Researcher: The target is the STAS/SEC14 domain-containing protein from Flavobacteriaceae.

Target sequence: MIHSLTNNLLAVHELDIGVFRFYPNLVISEIKEGTVVTFEKALPLFSIGMEYYDMDTSLVYISDRKNSYSIDPTLHMEAKEIFSNLIGYGVVAYNEMSRKIAALEQKFVACPMGVFNSLDEAKIWAQDLLK

Starting design, a nanobody numbered sequentially along its chain: QVQLVESGGGLVQAGGSLRLSCAASGLTNSSYDMGWFRQAPGKEREFVAAIFWRDVKSYADSVKGRFTISRDNSKNTQYLQMNSLKPEDTAVYYCAALGRDSSGGRISFLYWGQGTQVTVSS

The predicted pose of the binder on its target:
């Protein structure tokens, strides 16, 4: 039986760049349409993450890309430096263009990455990484 | 009220070193994250280094290996040691701090210092 990673919601944070749901081993994000995510704009998210997760806690991040946004490519390396416990980066893409864009990001992601058609698929993948 | 005061900027020859300090007052919780950003004339402000709770550190790729961020919690002061300085490091350097509210880690404010000039001559 696959245990749901989302049974225990710790918090929901509505930040300038979007909405972030924090679970014991998982963060799910929904970034606002048209956002350009830089380190400065992500700094509050990193700060909040440091309060919920210590470095001994395996962490998966899922970007639920209901909206179009762009990310500074160096942010992936900086985020992994901050969260050395990040073991997976999942992307939920809802059209073929979004899937192609996510595939190009893979060059900059310093942990296992997956691209999925649905949030449920991404959660199953995350559960397998966290076993 | 939160105040951040930078010091330690100045003129230095390429290859030289400087140590910037940022003294914080008015922070009302025992846990905070701090960092350094810089802005050169005609450019956007860019990230340099950050130190988070539990002393987790991050650096921009352009300064990695040359700059070191540290902090003295007893003085509410953070430091940026800048070694092997290059002309492209010339900028106004800003200290930043994130305030936290007491209700479980919600970030309340991003505070900025006034900036300190660093000029690296060739």

Modeller: Every structure and every binding outcome discussed here is computed from modelled complexes; none of it is measured.

Researcher: Take L110→T first, in CDR3. How does the variant compare with the starting design?

Modeller: It is inferior by the score, so the start remains the working design. L110 only brushes the target's L43, and the variant gives no pose clear enough to show what T110 does. Threonine is smaller and more polar, which probably suits a spot beside a leucine less well.

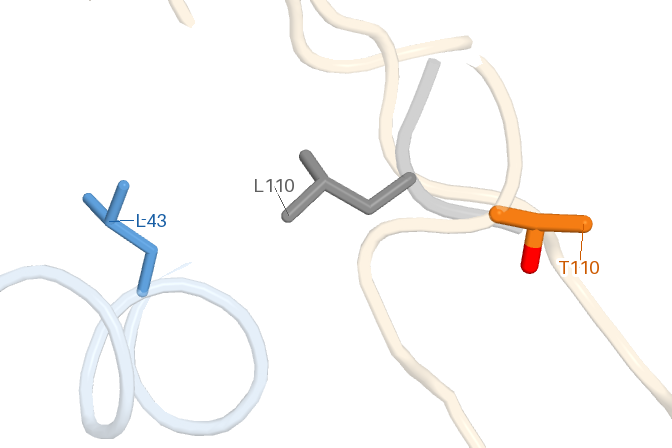
L110→T in close-up, with the old side chain gray, the new one orange and the target's L43 blue. These views use one predicted model apiece and draw its polar contacts as dashes; a bond that most other predictions lack is treated as absent in the text.

Researcher: Next, V56→I/R100→F, one swap in CDR2 and one in CDR3.

Modeller: The pair is predicted to bind far more weakly, and the working design stands. V56 packs against the target's M50 and I82. R100 hydrogen-bonds to S47 and lies against E51, with which it forms a salt bridge. The new contacts can't be read reliably. Phenylalanine has no charge to offer E51, a likely part of the problem, but the two swaps aren't separated.

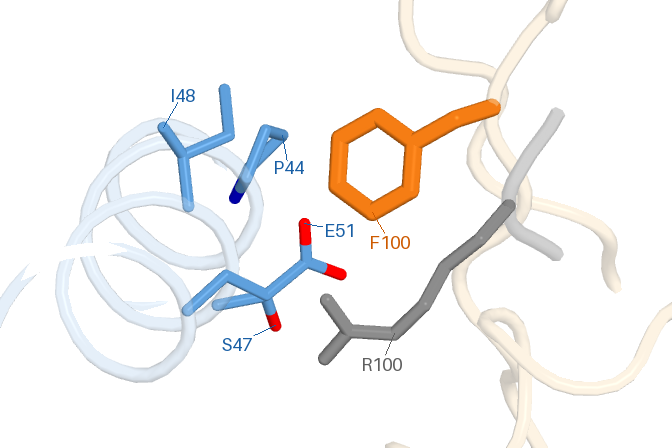
R100→F in close-up, with the target's P44, S47, I48 and E51.

Researcher: What about D33→Q in CDR1, on its own?

Modeller: This one is computed to be strongly unfavorable, and it is not kept. D33 packs against the target's S47 and hydrogen-bonds to it. Glutamine can also hydrogen-bond, so its greater length or its missing charge may be the trouble. The model of the variant is too uncertain to say which.

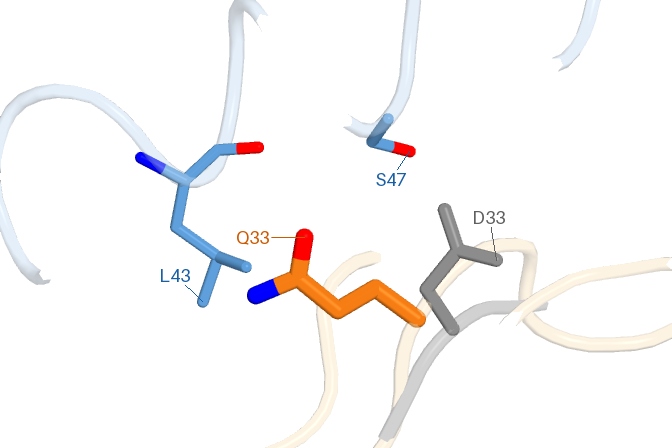
D33→Q in close-up, laid onto the earlier design's pose, with the target's L43 and S47.

Researcher: G104→S/G105→F puts side chains on two neighboring CDR3 glycines. Does that matter?

Modeller: Hardly: the variant ranks about level with the working design, which stays in place. Both glycines graze the target's E51. S104 finds no lasting contact, and F105 just touches H13. The added bulk seems to gain no real foothold.

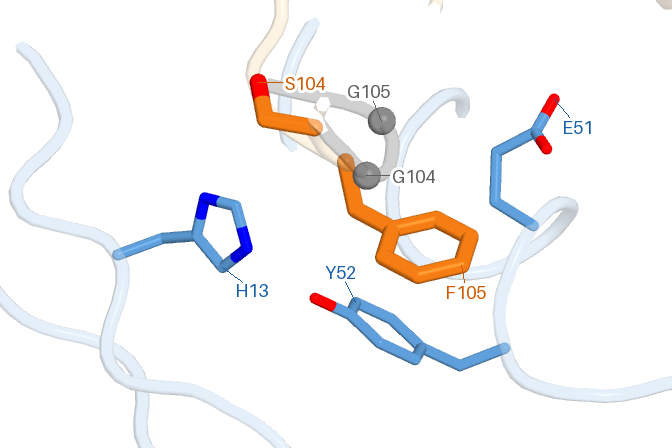
G105→F/G104→S in close-up, with the target's H13, E51 and Y52.

Researcher: Now F52→Y/R100→Y, in CDR2 and CDR3.

Modeller: By the score it is far inferior, so neither swap is carried forward. F52 packs against five target residues, L43, F46, S47, M50 and I82, while R100 has its hydrogen bond to S47 and salt bridge with E51. Tyrosine keeps an aromatic ring at 52 but adds a polar group, and it removes the charge at 100. Either could hurt; the variant's uncertain pose doesn't settle it.

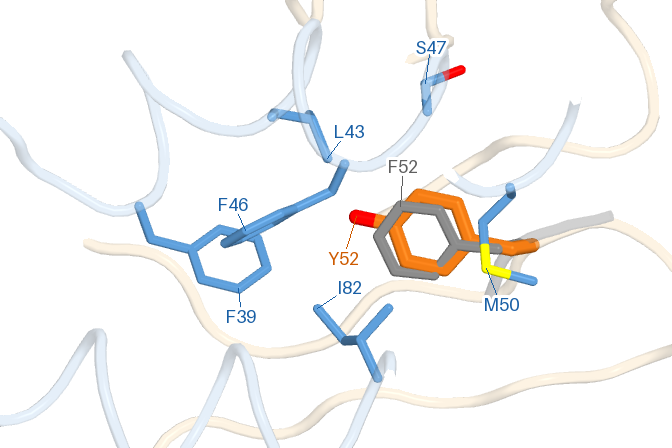
F52→Y in close-up, laid onto the earlier design's pose, with the target's F39, L43, F46, S47, M50 and I82.

Researcher: And F52→L alone?

Modeller: It is predicted to impair binding severely, and F52 stays. Here the effect belongs to position 52 alone. Leucine is still greasy but smaller and not aromatic, so it probably fills the space among L43, F46, S47, M50 and I82 less completely. No dependable pose is available to confirm that.

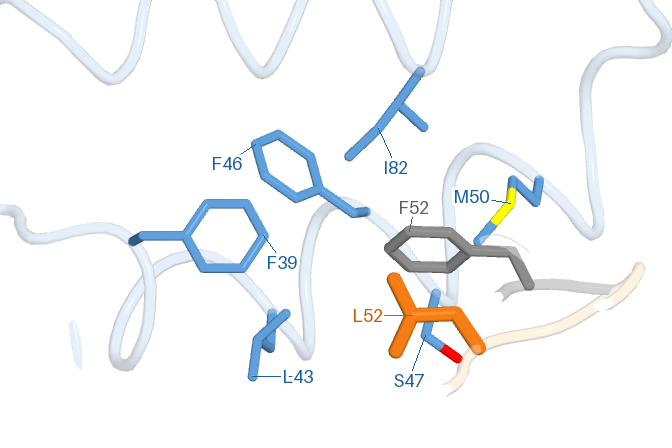
F52→L in close-up, with the target's F39, L43, F46, S47, M50 and I82.

Researcher: R54→K/S108→P comes next, in CDR2 and CDR3.

Modeller: This variant is superior by the score, so K54 and P108 both enter the working design. R54 merely skims the target's M50, Y53 and D54, whereas K54 hydrogen-bonds to the backbone of M50. S108 has no stable contact; P108 packs against P44 and I48. Nearby I107 gives up its packing on S47 and I48. The less polar proline may suit that patch, though the gain can't be assigned to one swap.

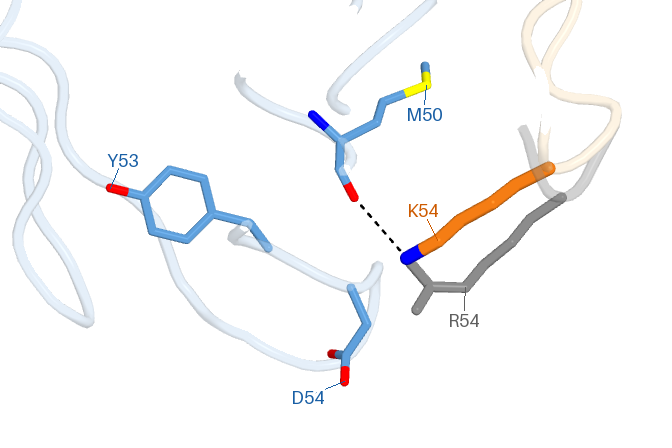
R54→K in close-up, with the target's M50, Y53 and D54.

Researcher: With those two in place, what does L98→D in CDR3 do?

Modeller: It ranks lower, and L98 is retained. L98 packs against the target's L43 and P44; D98 holds on to nothing. The whole pose shifts: F109 gains L43, but A50 loses F39, R100 loses its salt bridge with E51 and W112 loses E40. A charged side chain is likely a poor match for this greasy patch.

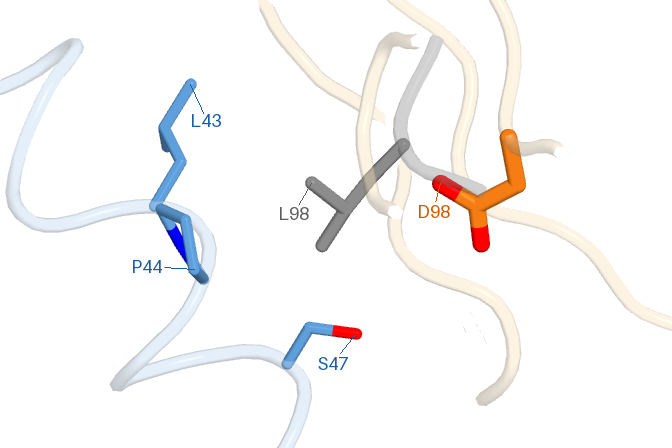
L98→D in close-up, with the target's L43, P44 and S47.

Researcher: F52→M/R100→K keeps a greasy residue at 52 and a positive charge at 100. Is that enough?

Modeller: No, it is predicted to bind far more weakly, and the working design is unchanged. F52 still spans L43, F46, S47, M50 and I82, and R100 still pairs with E51. Methionine is flexible and lacks the ring, which may be the cost, as leucine alone also fares badly there. How much K100 contributes is unknown, and the pose is unreliable.

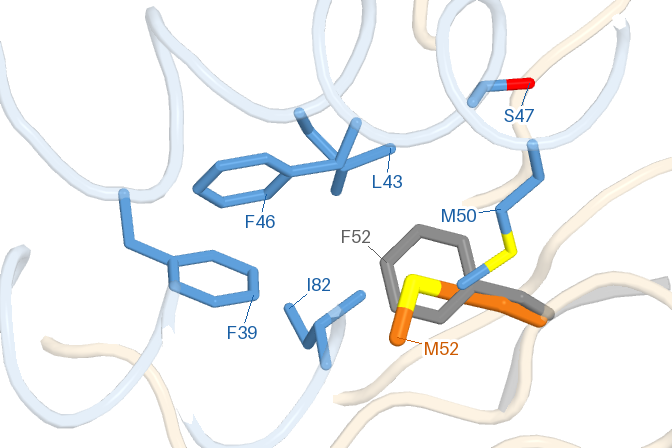
F52→M in close-up, laid onto the earlier design's pose, with the target's F39, L43, F46, S47, M50 and I82.

Researcher: Try K54→H/R100→N.

Modeller: The computed result is heavily unfavorable, so K54 and R100 remain. H54 loses the hydrogen bond to M50's backbone, and N100 only grazes E51 where R100 forms a salt bridge. F52 also loses S47, and P108 loses P44. The missing charge at 100 is a plausible cause, but the swaps came together.

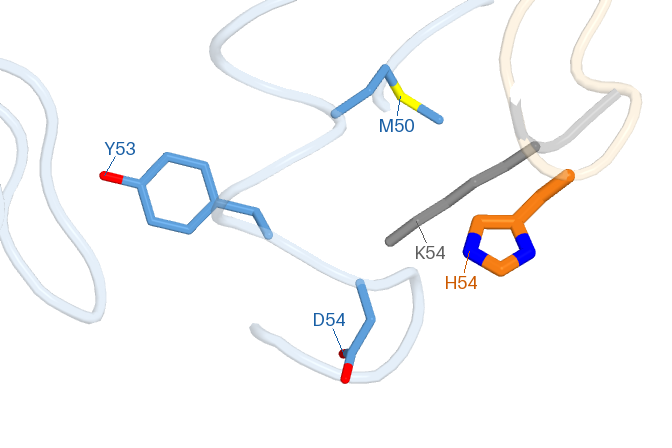
K54→H in close-up, with the target's M50, Y53 and D54.

Researcher: K54→R/R106→E then changes CDR2 and the CDR3 tip.

Modeller: There is no meaningful change in rank, and the working design keeps K54 and R106. R54 loses the hydrogen bond to M50's backbone and lightly touches D54. R106 only brushes H13, and E106 has no steady contact. P108 also loses P44. These contacts look dispensable here, unless the two swaps offset each other.

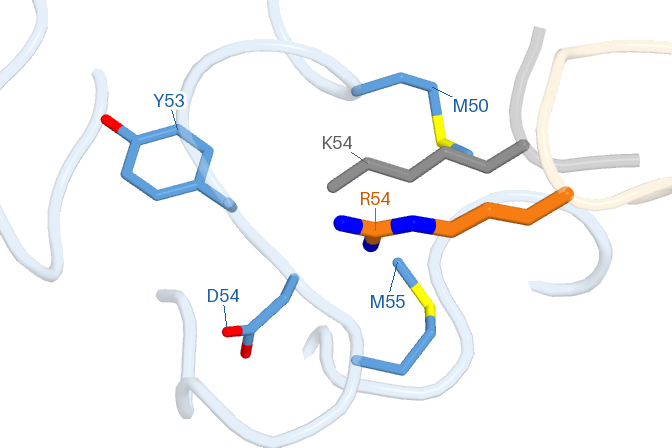
K54→R in close-up, with the target's M50, Y53, D54 and M55.

Researcher: What of R100→E/L110→F, both in CDR3?

Modeller: That variant ranks far lower and is dropped. R100 forms a salt bridge with the target's E51, and L110 lightly touches E40 and L43. Glutamate would set like charge against E51, a probable source of trouble. F110's share can't be isolated, and no trustworthy pose shows either new side chain.

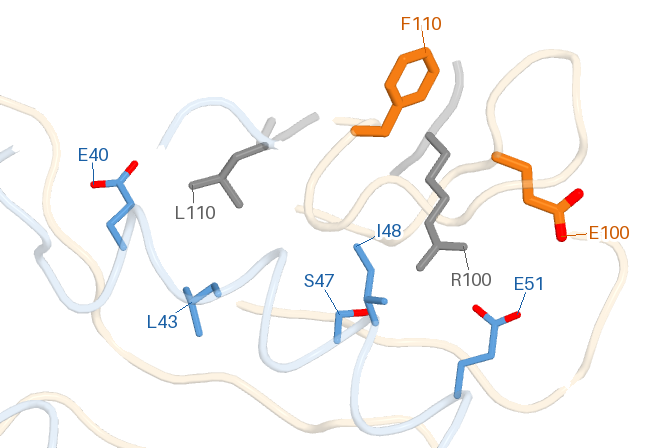
R100→E/L110→F in close-up, with the target's E40, L43, S47, I48 and E51.

Researcher: W53→R in CDR2, by itself?

Modeller: It is predicted to improve binding, and R53 joins the working design. W53 packs against the target's M50 and E51. R53 keeps both contacts and adds a salt bridge with E51, while K54 loses its hydrogen bond to M50's backbone. The positive charge facing an acidic residue is the likely benefit.

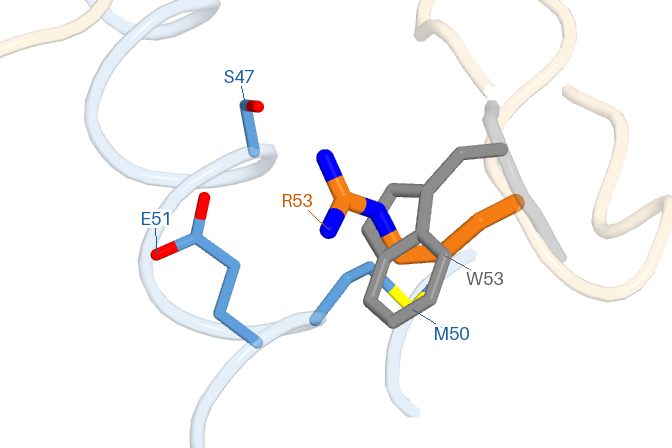
W53→R in close-up, with the target's S47, M50 and E51.

Researcher: Now R106→Y/L110→Q, in CDR3.

Modeller: It is computed to be unfavorable, so R106 and L110 stay. Y106 gains packing on E51, where R106 just touched H13, and F37 gains F39. Against that, L110's packing on L43 gives way to Q110's faint touches on E40, L43 and P44, and I107 loses L15. The polar side chain at 110 may be the weakness, though the pair isn't separated.

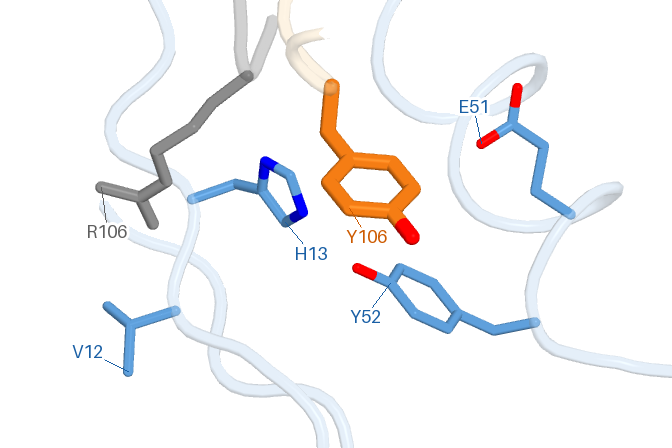
R106→Y in close-up, with the target's V12, H13, E51 and Y52.

Researcher: L98→V/S102→R, also in CDR3?

Modeller: The variant is superior by the score, and V98 and R102 are carried forward. L98 packs against L43 and P44; V98 keeps L43 and exchanges P44 for S47. P108 gains L15. Neither S102 nor R102 has a stable target contact, so R102's role is unexplained. Valine stays greasy, which probably suits this patch.

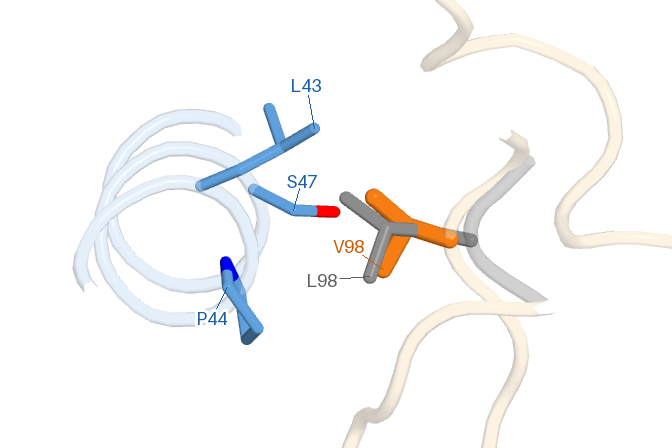
L98→V in close-up, with the target's L43, P44 and S47.

Researcher: And S31→N/S58→V, in CDR1 and CDR2?

Modeller: The score barely moves, and the working design keeps S31 and S58. S58 hydrogen-bonds to the target's E81 and packs against I82. V58 loses that bond but packs against F39, E78, E81 and I82, so the exchange may balance out. Position 31 has no steady contact either way.

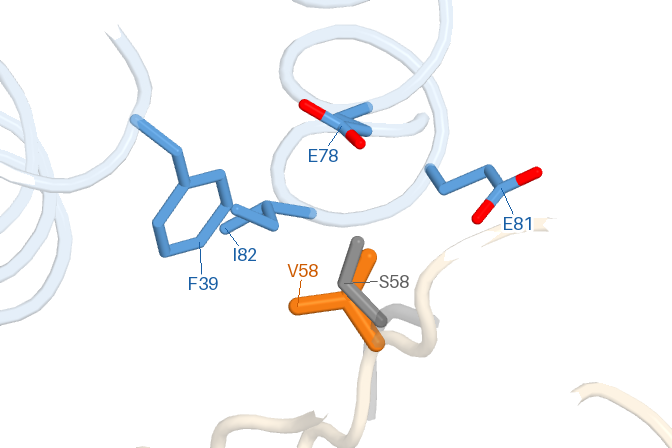
S58→V in close-up, with the target's F39, E78, E81 and I82.

Researcher: Which design ranks highest overall?

Modeller: The one carrying W53→R, R54→K, L98→V, S102→R and S108→P. It is predicted to bind far more tightly than the start.

Final design: QVQLVESGGGLVQAGGSLRLSCAASGLTNSSYDMGWFRQAPGKEREFVAAIFRKDVKSYADSVKGRFTISRDNSKNTQYLQMNSLKPEDTAVYYCAAVGRDRSGGRIPFLYWGQGTQVTVSS

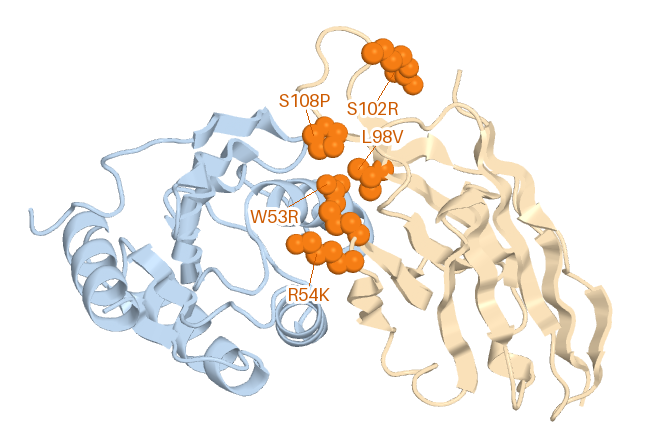
The whole final complex, with the target pale blue, the binder pale orange and the side chains that differ from the start as orange spheres.

Researcher: So what does this target want from a binder?

Modeller: The predictions favor a greasy core with charges around it. At 52, keep phenylalanine, which packs among L43, F46, M50 and I82; leucine alone is strongly disfavored, and tyrosine and methionine do no better in paired swaps. At 98, choose a greasy side chain such as valine and avoid aspartate. At 110, leucine is favored over threonine; glutamine and phenylalanine also rank lower, but alongside other swaps. Proline at 108 packs against L15, P44 and I48, though its benefit was never isolated.

For charge, keep D33 by S47 and favor arginine at 53. Arginine at 100 pairs with E51, and every variant replacing it ranks far lower, but always with a second swap, so its own weight is uncertain. R45 with E40 and K64 with E81 also form salt bridges, untested by any swap. Positions 54 and 58 look more tolerant, with the same caution about paired swaps.